# Refining a minibinder against a response regulatory domain protein

The starting design was a 93-residue helical minibinder, set against a response regulatory domain-containing protein from Verrucomicrobiota.

Target sequence: MTKPLALVFYENLLPGSQIINRLTDLNYRVLSFHDSYLIEDQAEREKPLVVIADLTSRKTDVCAAIKKLKENPATQHVPVLAFTSQKNVELQTAAREAGATLVASDTVILDQLPQLLEQALHLD

Starting binder: MNFDKIDYSALSAEELKAVAERFIAEYVGGIPISKRERNMFYMFFHILKRADEEIAELYLEVAMRFLRKNRKRLPRAARFLLRKLEAIKRRQQ

Computed backbone of the complex, before any changes:
Amino acid sequence: MTKPLALVFYENLLPGSQIINRLTDLNYRVLSFHDSYLIEDQAEREKPLVVIADLTSRKTDVCAAIKKLKENPATQHVPVLAFTSQKNVELQTAAREAGATLVASDTVILDQLPQLLEQALHLD
Amino acid sequence: MNFDKIDYSALSAEELKAVAERFIAEYVGGIPISKRERNMFYMFFHILKRADEEIAELYLEVAMRFLRKNRKRLPRAARFLLRKLEAIKRRQQ
């Protein structure tokens, strides 16, 4: 039986590594990477069920990467669960405008990952 | 357009999106759907394109559950797509 694939972009070990562990416990295959410029190409190549993206990046524009994902006919359909600190309201707003399916805080994504995945995938 | 006769595996991503838009226009018509729901329709057509591949069961469940939940609001679209997805699921058993 083929496990679903989640693509996970993060730069910060926490909560990034914890999210990977929880996805593994939920029987996802996980492909993670640390360069947001790879998100579109990896999603087109690997055809994941969901993309999980850490918006907190000092070197890349993650919202621009999400926008490119949603503008590409090969990847537009892939749900994006984005996260950052709750105090980063500007990033949260920008991610929603870029086309993120859901935007969560660091604590919410760790505490409620199964529920957020169901919401992003229209399983609720 | 005869959506039953299309060879979806032969379509490029841009062609597939164009077919999905024609389907929405014909099978959903003027019933309002959100941008997120429109993206769900794109997902369905990507599944149809990949019908001969091994597809994770959760991926099919996502698609089928949405359509079943919306069967009353989107009856023509749900009937057509559920028939196709159920056939794909049977082939993979």

All structures and outcomes here were computed rather than measured, and real binding may differ.

The binder lay mostly across target loops. Its first helix placed A13, E14 and K17 against target P73, while its second brought Y42, M43 and H46 to the target's P73–H77 loop, and R36 and M40 to target H122. Binder E54 and A56 met the target's N-terminal residues. On the third helix, L58, Y59 and V62 covered a nonpolar patch of target P4, L49, L121 and L123, and R65, F66 and K69 followed the target's H122–D124 tail.

Each variant was compared with the reference, the best design up to that point, which was initially the starting design. All substitutions are in the binder.

## Variant 1: R36Y+R65L

The model predicted greatly impaired binding for R36Y+R65L. R36 had hydrogen-bonded to target H122 and the Q119 backbone, and R65 to the target's L123 backbone. Tyrosine lacks arginine's flexible reach and leucine has no side-chain donor, which may explain why no reliable pose emerged.

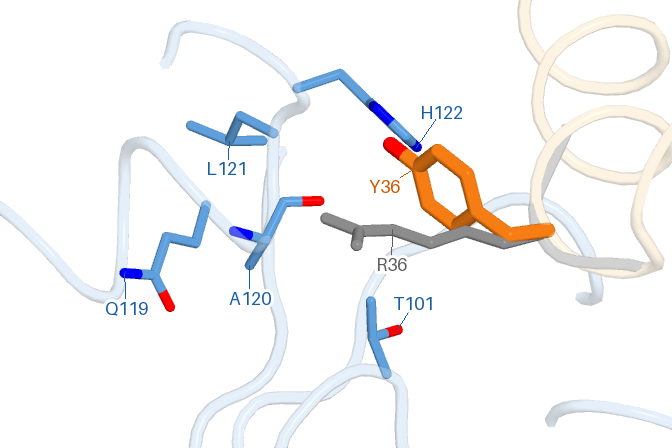
R36Y laid onto the reference pose near target T101, Q119 and H122, with the old side chain gray, the new one orange and target residues blue. Dashes in these pictures mark polar contacts in a single prediction; some don't hold up in repeat predictions, and the text doesn't count them.

## Variant 2: N39T+K69D

Predicted affinity fell sharply with N39T+K69D, and the binder could not be placed with confidence. N39, on helix 2, had only grazed target K70, Q76 and H77. K69 had hydrogen-bonded to the backbone of target D124, where an aspartate would plausibly face charge repulsion.

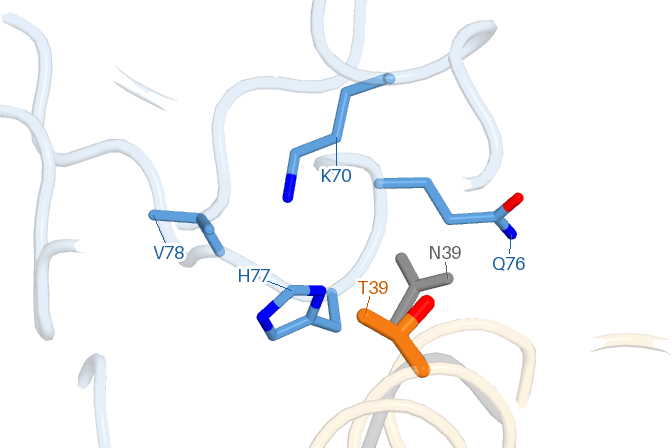
N39T beside target K70, Q76, H77 and V78.

## Variant 3: Y59D+V62I

The computed outcome of Y59D+V62I for target engagement was a large loss. D59 still touched target L49 but lacked the tyrosine's hydrogen bond to target H77. I62 kept target L121 and L123 and added L49, while binder K69 lost its backbone hydrogen bond. A short carboxylate may sit poorly against leucine, though neither substitution was tested alone.

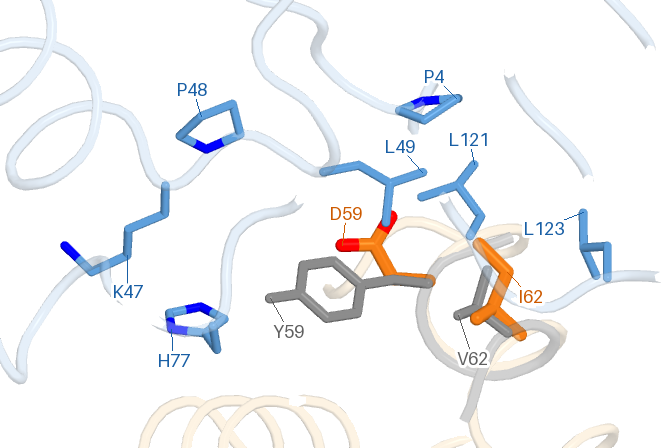
Y59D+V62I among target residues including L49, H77, L121 and L123.

## Variant 4: R50E+E57F

Modelled binding was much weaker for R50E+E57F. E50 added a salt bridge to target K47, against which the arginine had only packed. F57 made no lasting contact where glutamate had brushed target M1 and T2, and binder A56 slipped off target P4. These small changes hardly explain the loss, but they show that a new salt bridge does not guarantee a predicted gain.

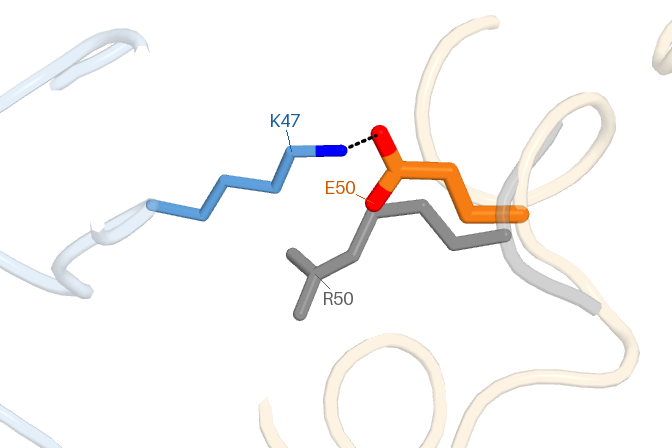
R50E next to target K47.

## Variant 5: R36E+R65Y

Predicted affinity dropped steeply with R36E+R65Y, leaving no dependable pose. Glutamate cannot donate the hydrogen bond that R36 gave to the target's Q119 backbone, and a rigid tyrosine may fit poorly where R65 reached target L123. Again both arginines went together, so their shares could not be separated.

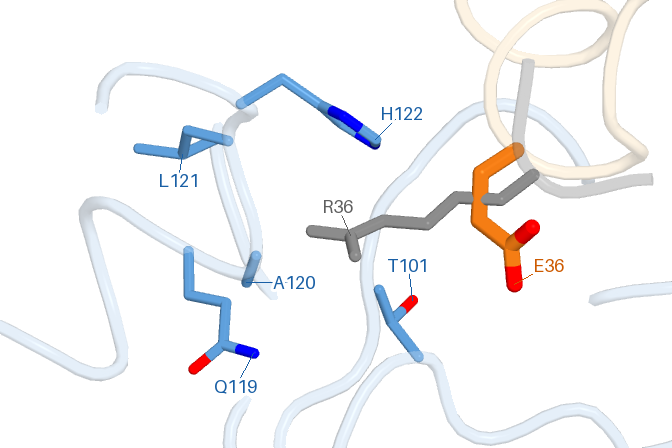
R36E near target T101, Q119 and H122.

## Variant 6: H46N+R50K

For H46N+R50K, the expected result was a major loss of engagement. H46 had packed against target A74 and H77 while hydrogen-bonding to the P73 backbone, and R50 had rested on target K47. Asparagine keeps a donor but loses the ring, and lysine keeps the charge but loses the flat guanidinium group. Shape may therefore matter, although the pose was too uncertain to tell.

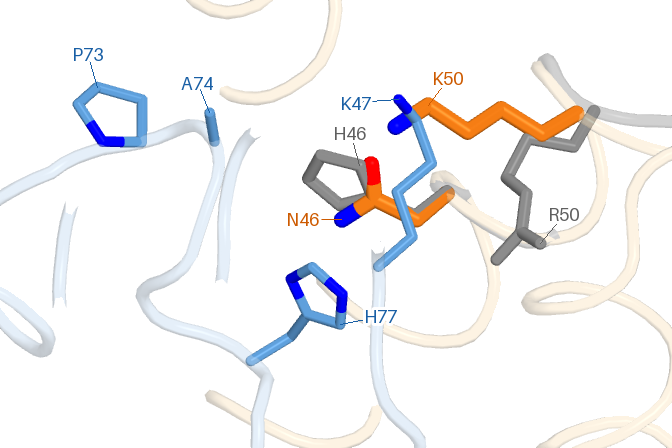
H46N+R50K laid onto the reference pose beside target K47, P73, A74 and H77.

## Variant 7: K17H+F66H

The model indicated impaired binding for K17H+F66H. H17 packed on target P73 and Q76 and traded the lysine's hydrogen bond to Q76 for one to the P73 backbone. H66 lost the phenylalanine's contact with target H122, perhaps because its smaller, more polar ring suits that spot less well.

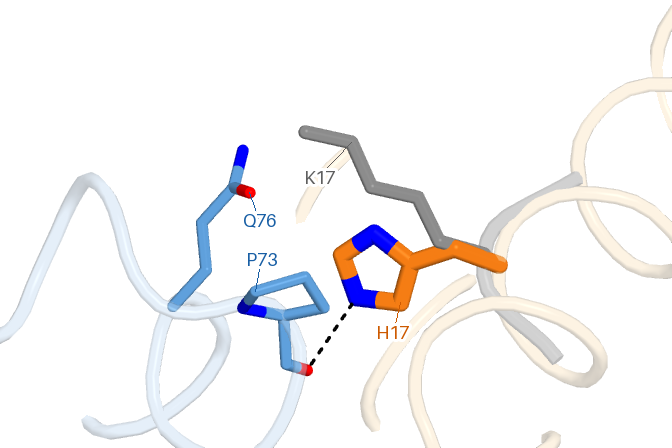
K17H with target P73 and Q76.

## Variant 8: H46W+L58P

Computed affinity was far lower with H46W+L58P, and no trustworthy pose was found. Tryptophan may be too bulky for the histidine's place by target P73, A74 and H77. Proline removed the leucine that packed on target P4 and L49, and could also have distorted the start of helix 3.

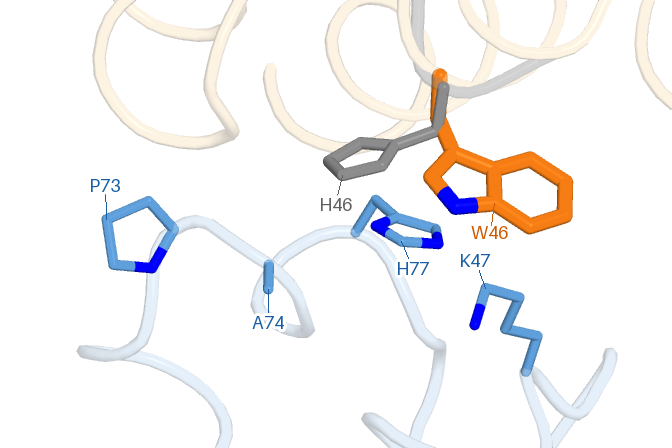
H46W near target K47, P73, A74 and H77.

## Variant 9: H46F+A56K

H46F+A56K brought a large predicted loss of engagement, with the binder's placement unresolved. Phenylalanine retains a ring but cannot hydrogen-bond to the target's P73 backbone. In the binder's loop, lysine put a long, charged chain where a small alanine had nestled against target T2 and P4. Either could have upset the fit.

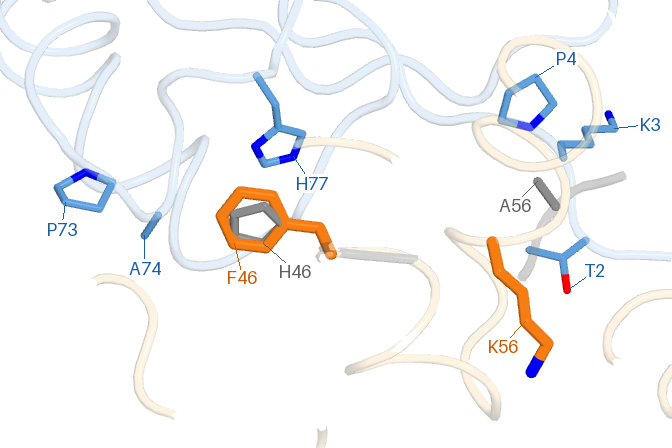
H46F+A56K laid onto the reference pose near target T2, P4, P73, A74 and H77.

## Variant 10: K17V+R65I

Binding was predicted to be severely impaired by K17V+R65I, which gave no convincing pose. Both substitutions replaced long hydrogen-bond donors with β-branched, nonpolar residues. These cannot reproduce the bonds to target Q76 and the L123 backbone, and are also less favorable in helices.

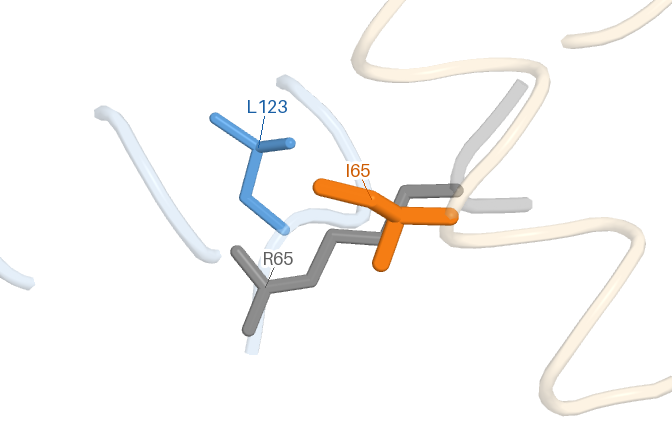
R65I laid onto the reference pose beside target L123.

## Variant 11: K17V+L58Y

Expected affinity went far down with K17V+L58Y. Valine again removed the donor for target Q76, while tyrosine may have crowded the leucine's site on target P4 and L49. Without a reliable pose, both explanations remained tentative.

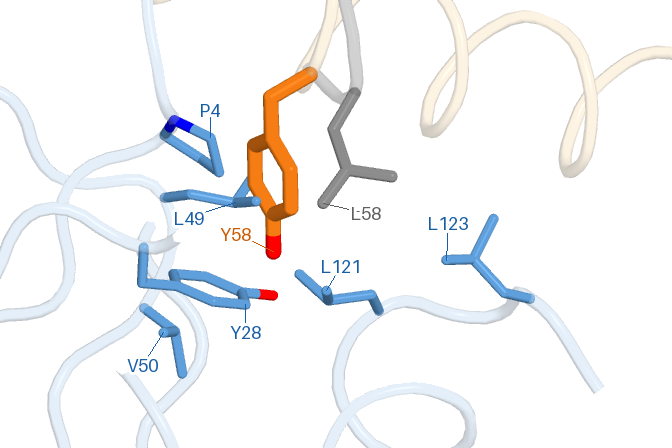
L58Y laid onto the reference pose among target P4, Y28, L49, L121 and L123.

## Variant 12: Y42K+V62E

The modelled outcome of Y42K+V62E was a loss of engagement, and the binder adopted a different pose. Y42 had packed on target Q76, whereas K42 only skimmed target L14. E62 found no stable partner in place of target L121 and L123. Putting a charge against those leucines may have disfavored the original arrangement.

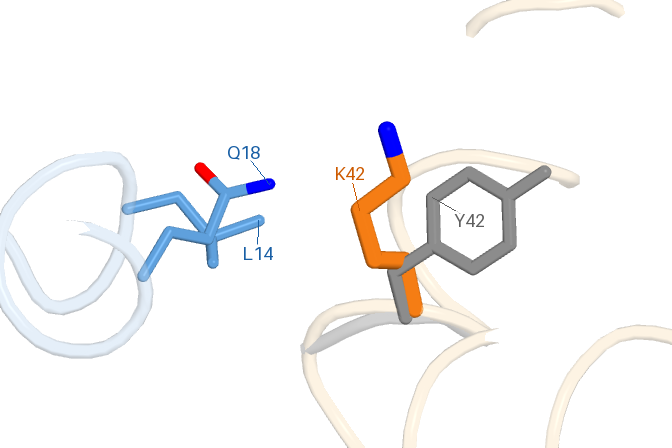
Y42K near target L14 and Q18, with the old binder laid onto the new pose.

## Variant 13: V62I+L74F

The model predicted improved binding for V62I+L74F. With one more carbon than valine, I62 reached target L49 as well as L121 and L123, plausibly filling the nonpolar patch better. Binder position 74, in a loop, made no persistent target contact before or after, and binder E14 left target P73.

V62I had also appeared in variant 3, which suggests that Y59D was the liability there. Still, an indirect contribution from L74F could not be excluded. Both substitutions were carried forward as the new reference.

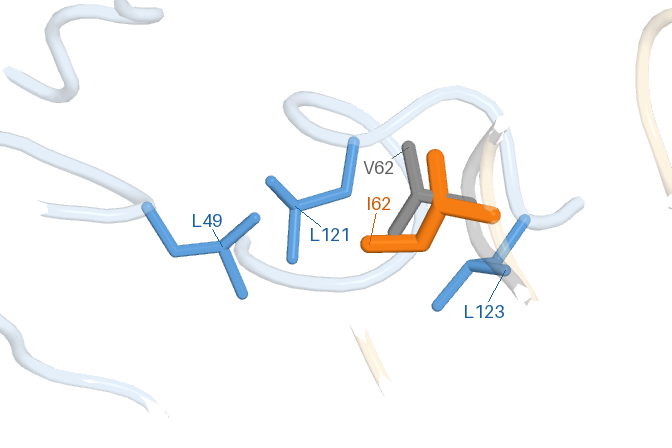
V62I against target L49, L121 and L123.

## Variant 14: Y42K+R50K

Predicted affinity declined sharply with Y42K+R50K, and the pose became uncertain. Two lysines replaced the flat groups that had lain against target Q76 and K47, possibly offering poorer packing surfaces. Each substitution had already appeared in a variant predicted to bind less well, though never alone.

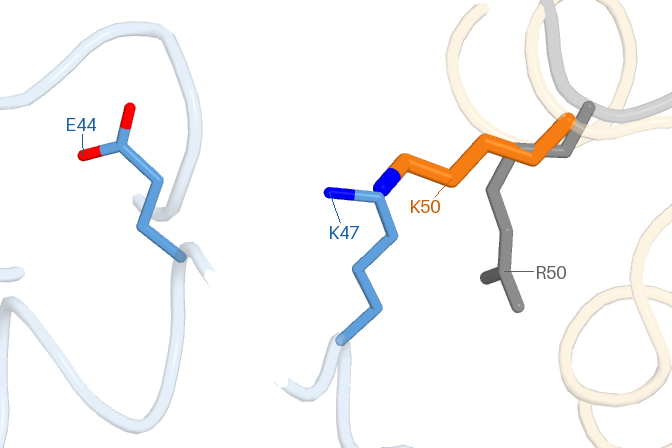
R50K laid onto the reference pose near target E44 and K47.

## Variant 15: N39S+R65Y

The computed effect of N39S+R65Y on engagement was a heavy loss, with no well-defined pose. In this reference N39 packed on target H77, which serine may be too short to reach. Tyrosine again displaced the arginine that hydrogen-bonded to the target's L123 backbone.

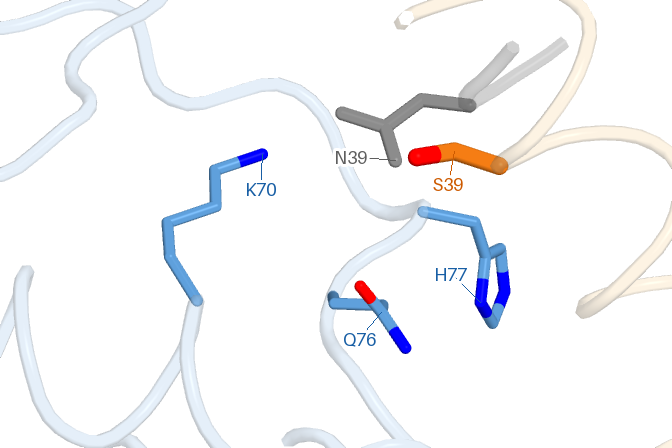
N39S beside target K70, Q76 and H77.

## Variant 16: R50Q+K69N

Modelled binding was weaker for R50Q+K69N. Q50 still packed on target K47, while N69 lost the lysine's faint contact with target D124. Reduced attraction to the target's acidic end is one possible cause, but the contacts changed too little to say.

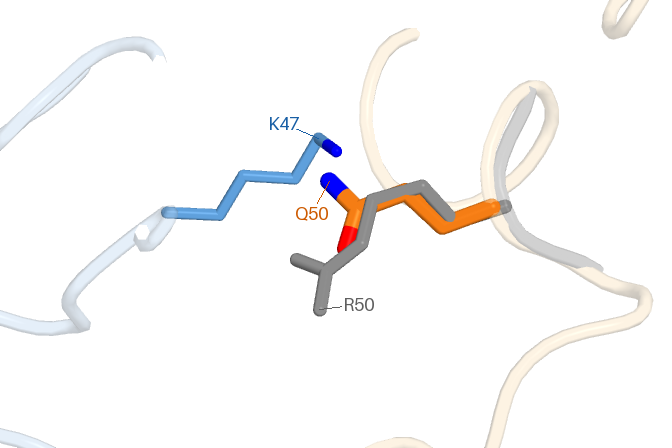
R50Q next to target K47.

## Variant 17: M40K+Y59E

Predicted affinity rose sharply with M40K+Y59E. M40 had packed on target H122, whereas K40 hydrogen-bonded to the target's L121 backbone and packed on L123. The surrounding contacts shifted too: binder R36 stopped packing on target T101 and H122 and joined binder E37 on L123, while binder I62 exchanged target L123 for H122.

E59 kept the tyrosine's contact with target L49. Glutamate is longer than aspartate and better suited to helices, so it may pack while holding its charge clear of the leucine, which could explain the contrast with variant 3. The new backbone bond is an appealing reason for the gain, but neither substitution was isolated. Both were kept.

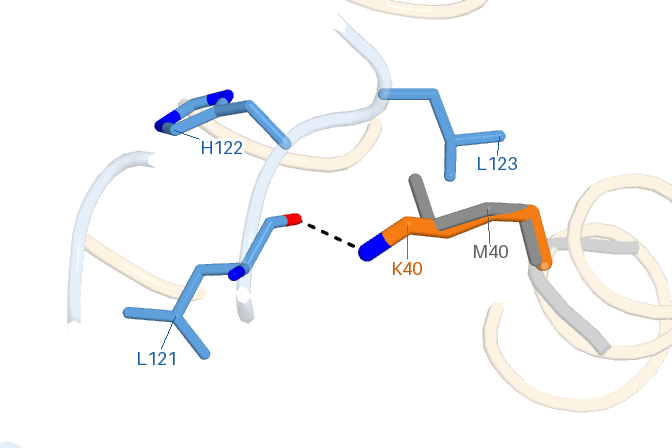
M40K beside target L121, H122 and L123.

## The resulting design

The best design overall carried M40K+Y59E+V62I+L74F. It was predicted to bind far better than the start, with a confidently modelled interface.

Final binder: MNFDKIDYSALSAEELKAVAERFIAEYVGGIPISKRERNKFYMFFHILKRADEEIAELELEIAMRFLRKNRKRFPRAARFLLRKLEAIKRRQQ

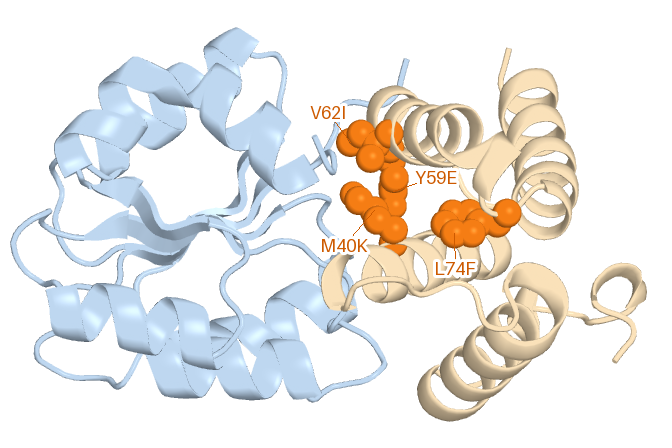
The whole final complex, with the target pale blue, the binder pale orange and side chains that differ from the start as orange spheres.

## What the predictions favor against this target

At the target's C-terminal end, the predictions favored long, basic side chains. In the final model, binder R36 and K40 hydrogen-bonded to the backbone of target Q119 and L121. Binder R65 formed salt bridges with target E118 and D124, K69 also paired with D124, and F66 packed on target L123.

The nonpolar patch of target P4, L49 and L121 suited aliphatic residues, namely binder L58 and I62. Binder position 59 accommodated tyrosine or, together with K40, glutamate.

The target's P73–H77 loop favored binder H46, which combined ring packing with a backbone hydrogen bond. Binder K17 and N39 hydrogen-bonded to target Q76, with Y42 and M43 packing alongside. Toward the edge, binder R50 rested on target K47 and the small A56 on target P4.

The predictions argue against replacing binder K17, R36, N39, Y42, H46, R50, R65 or K69 with the residues tried, and against proline or tyrosine at 58, aspartate at 59 and glutamate at 62. Because every substitution came with a partner, these cautions are firmest where losses recurred with different replacements and partners, as at binder positions 46, 50 and 65.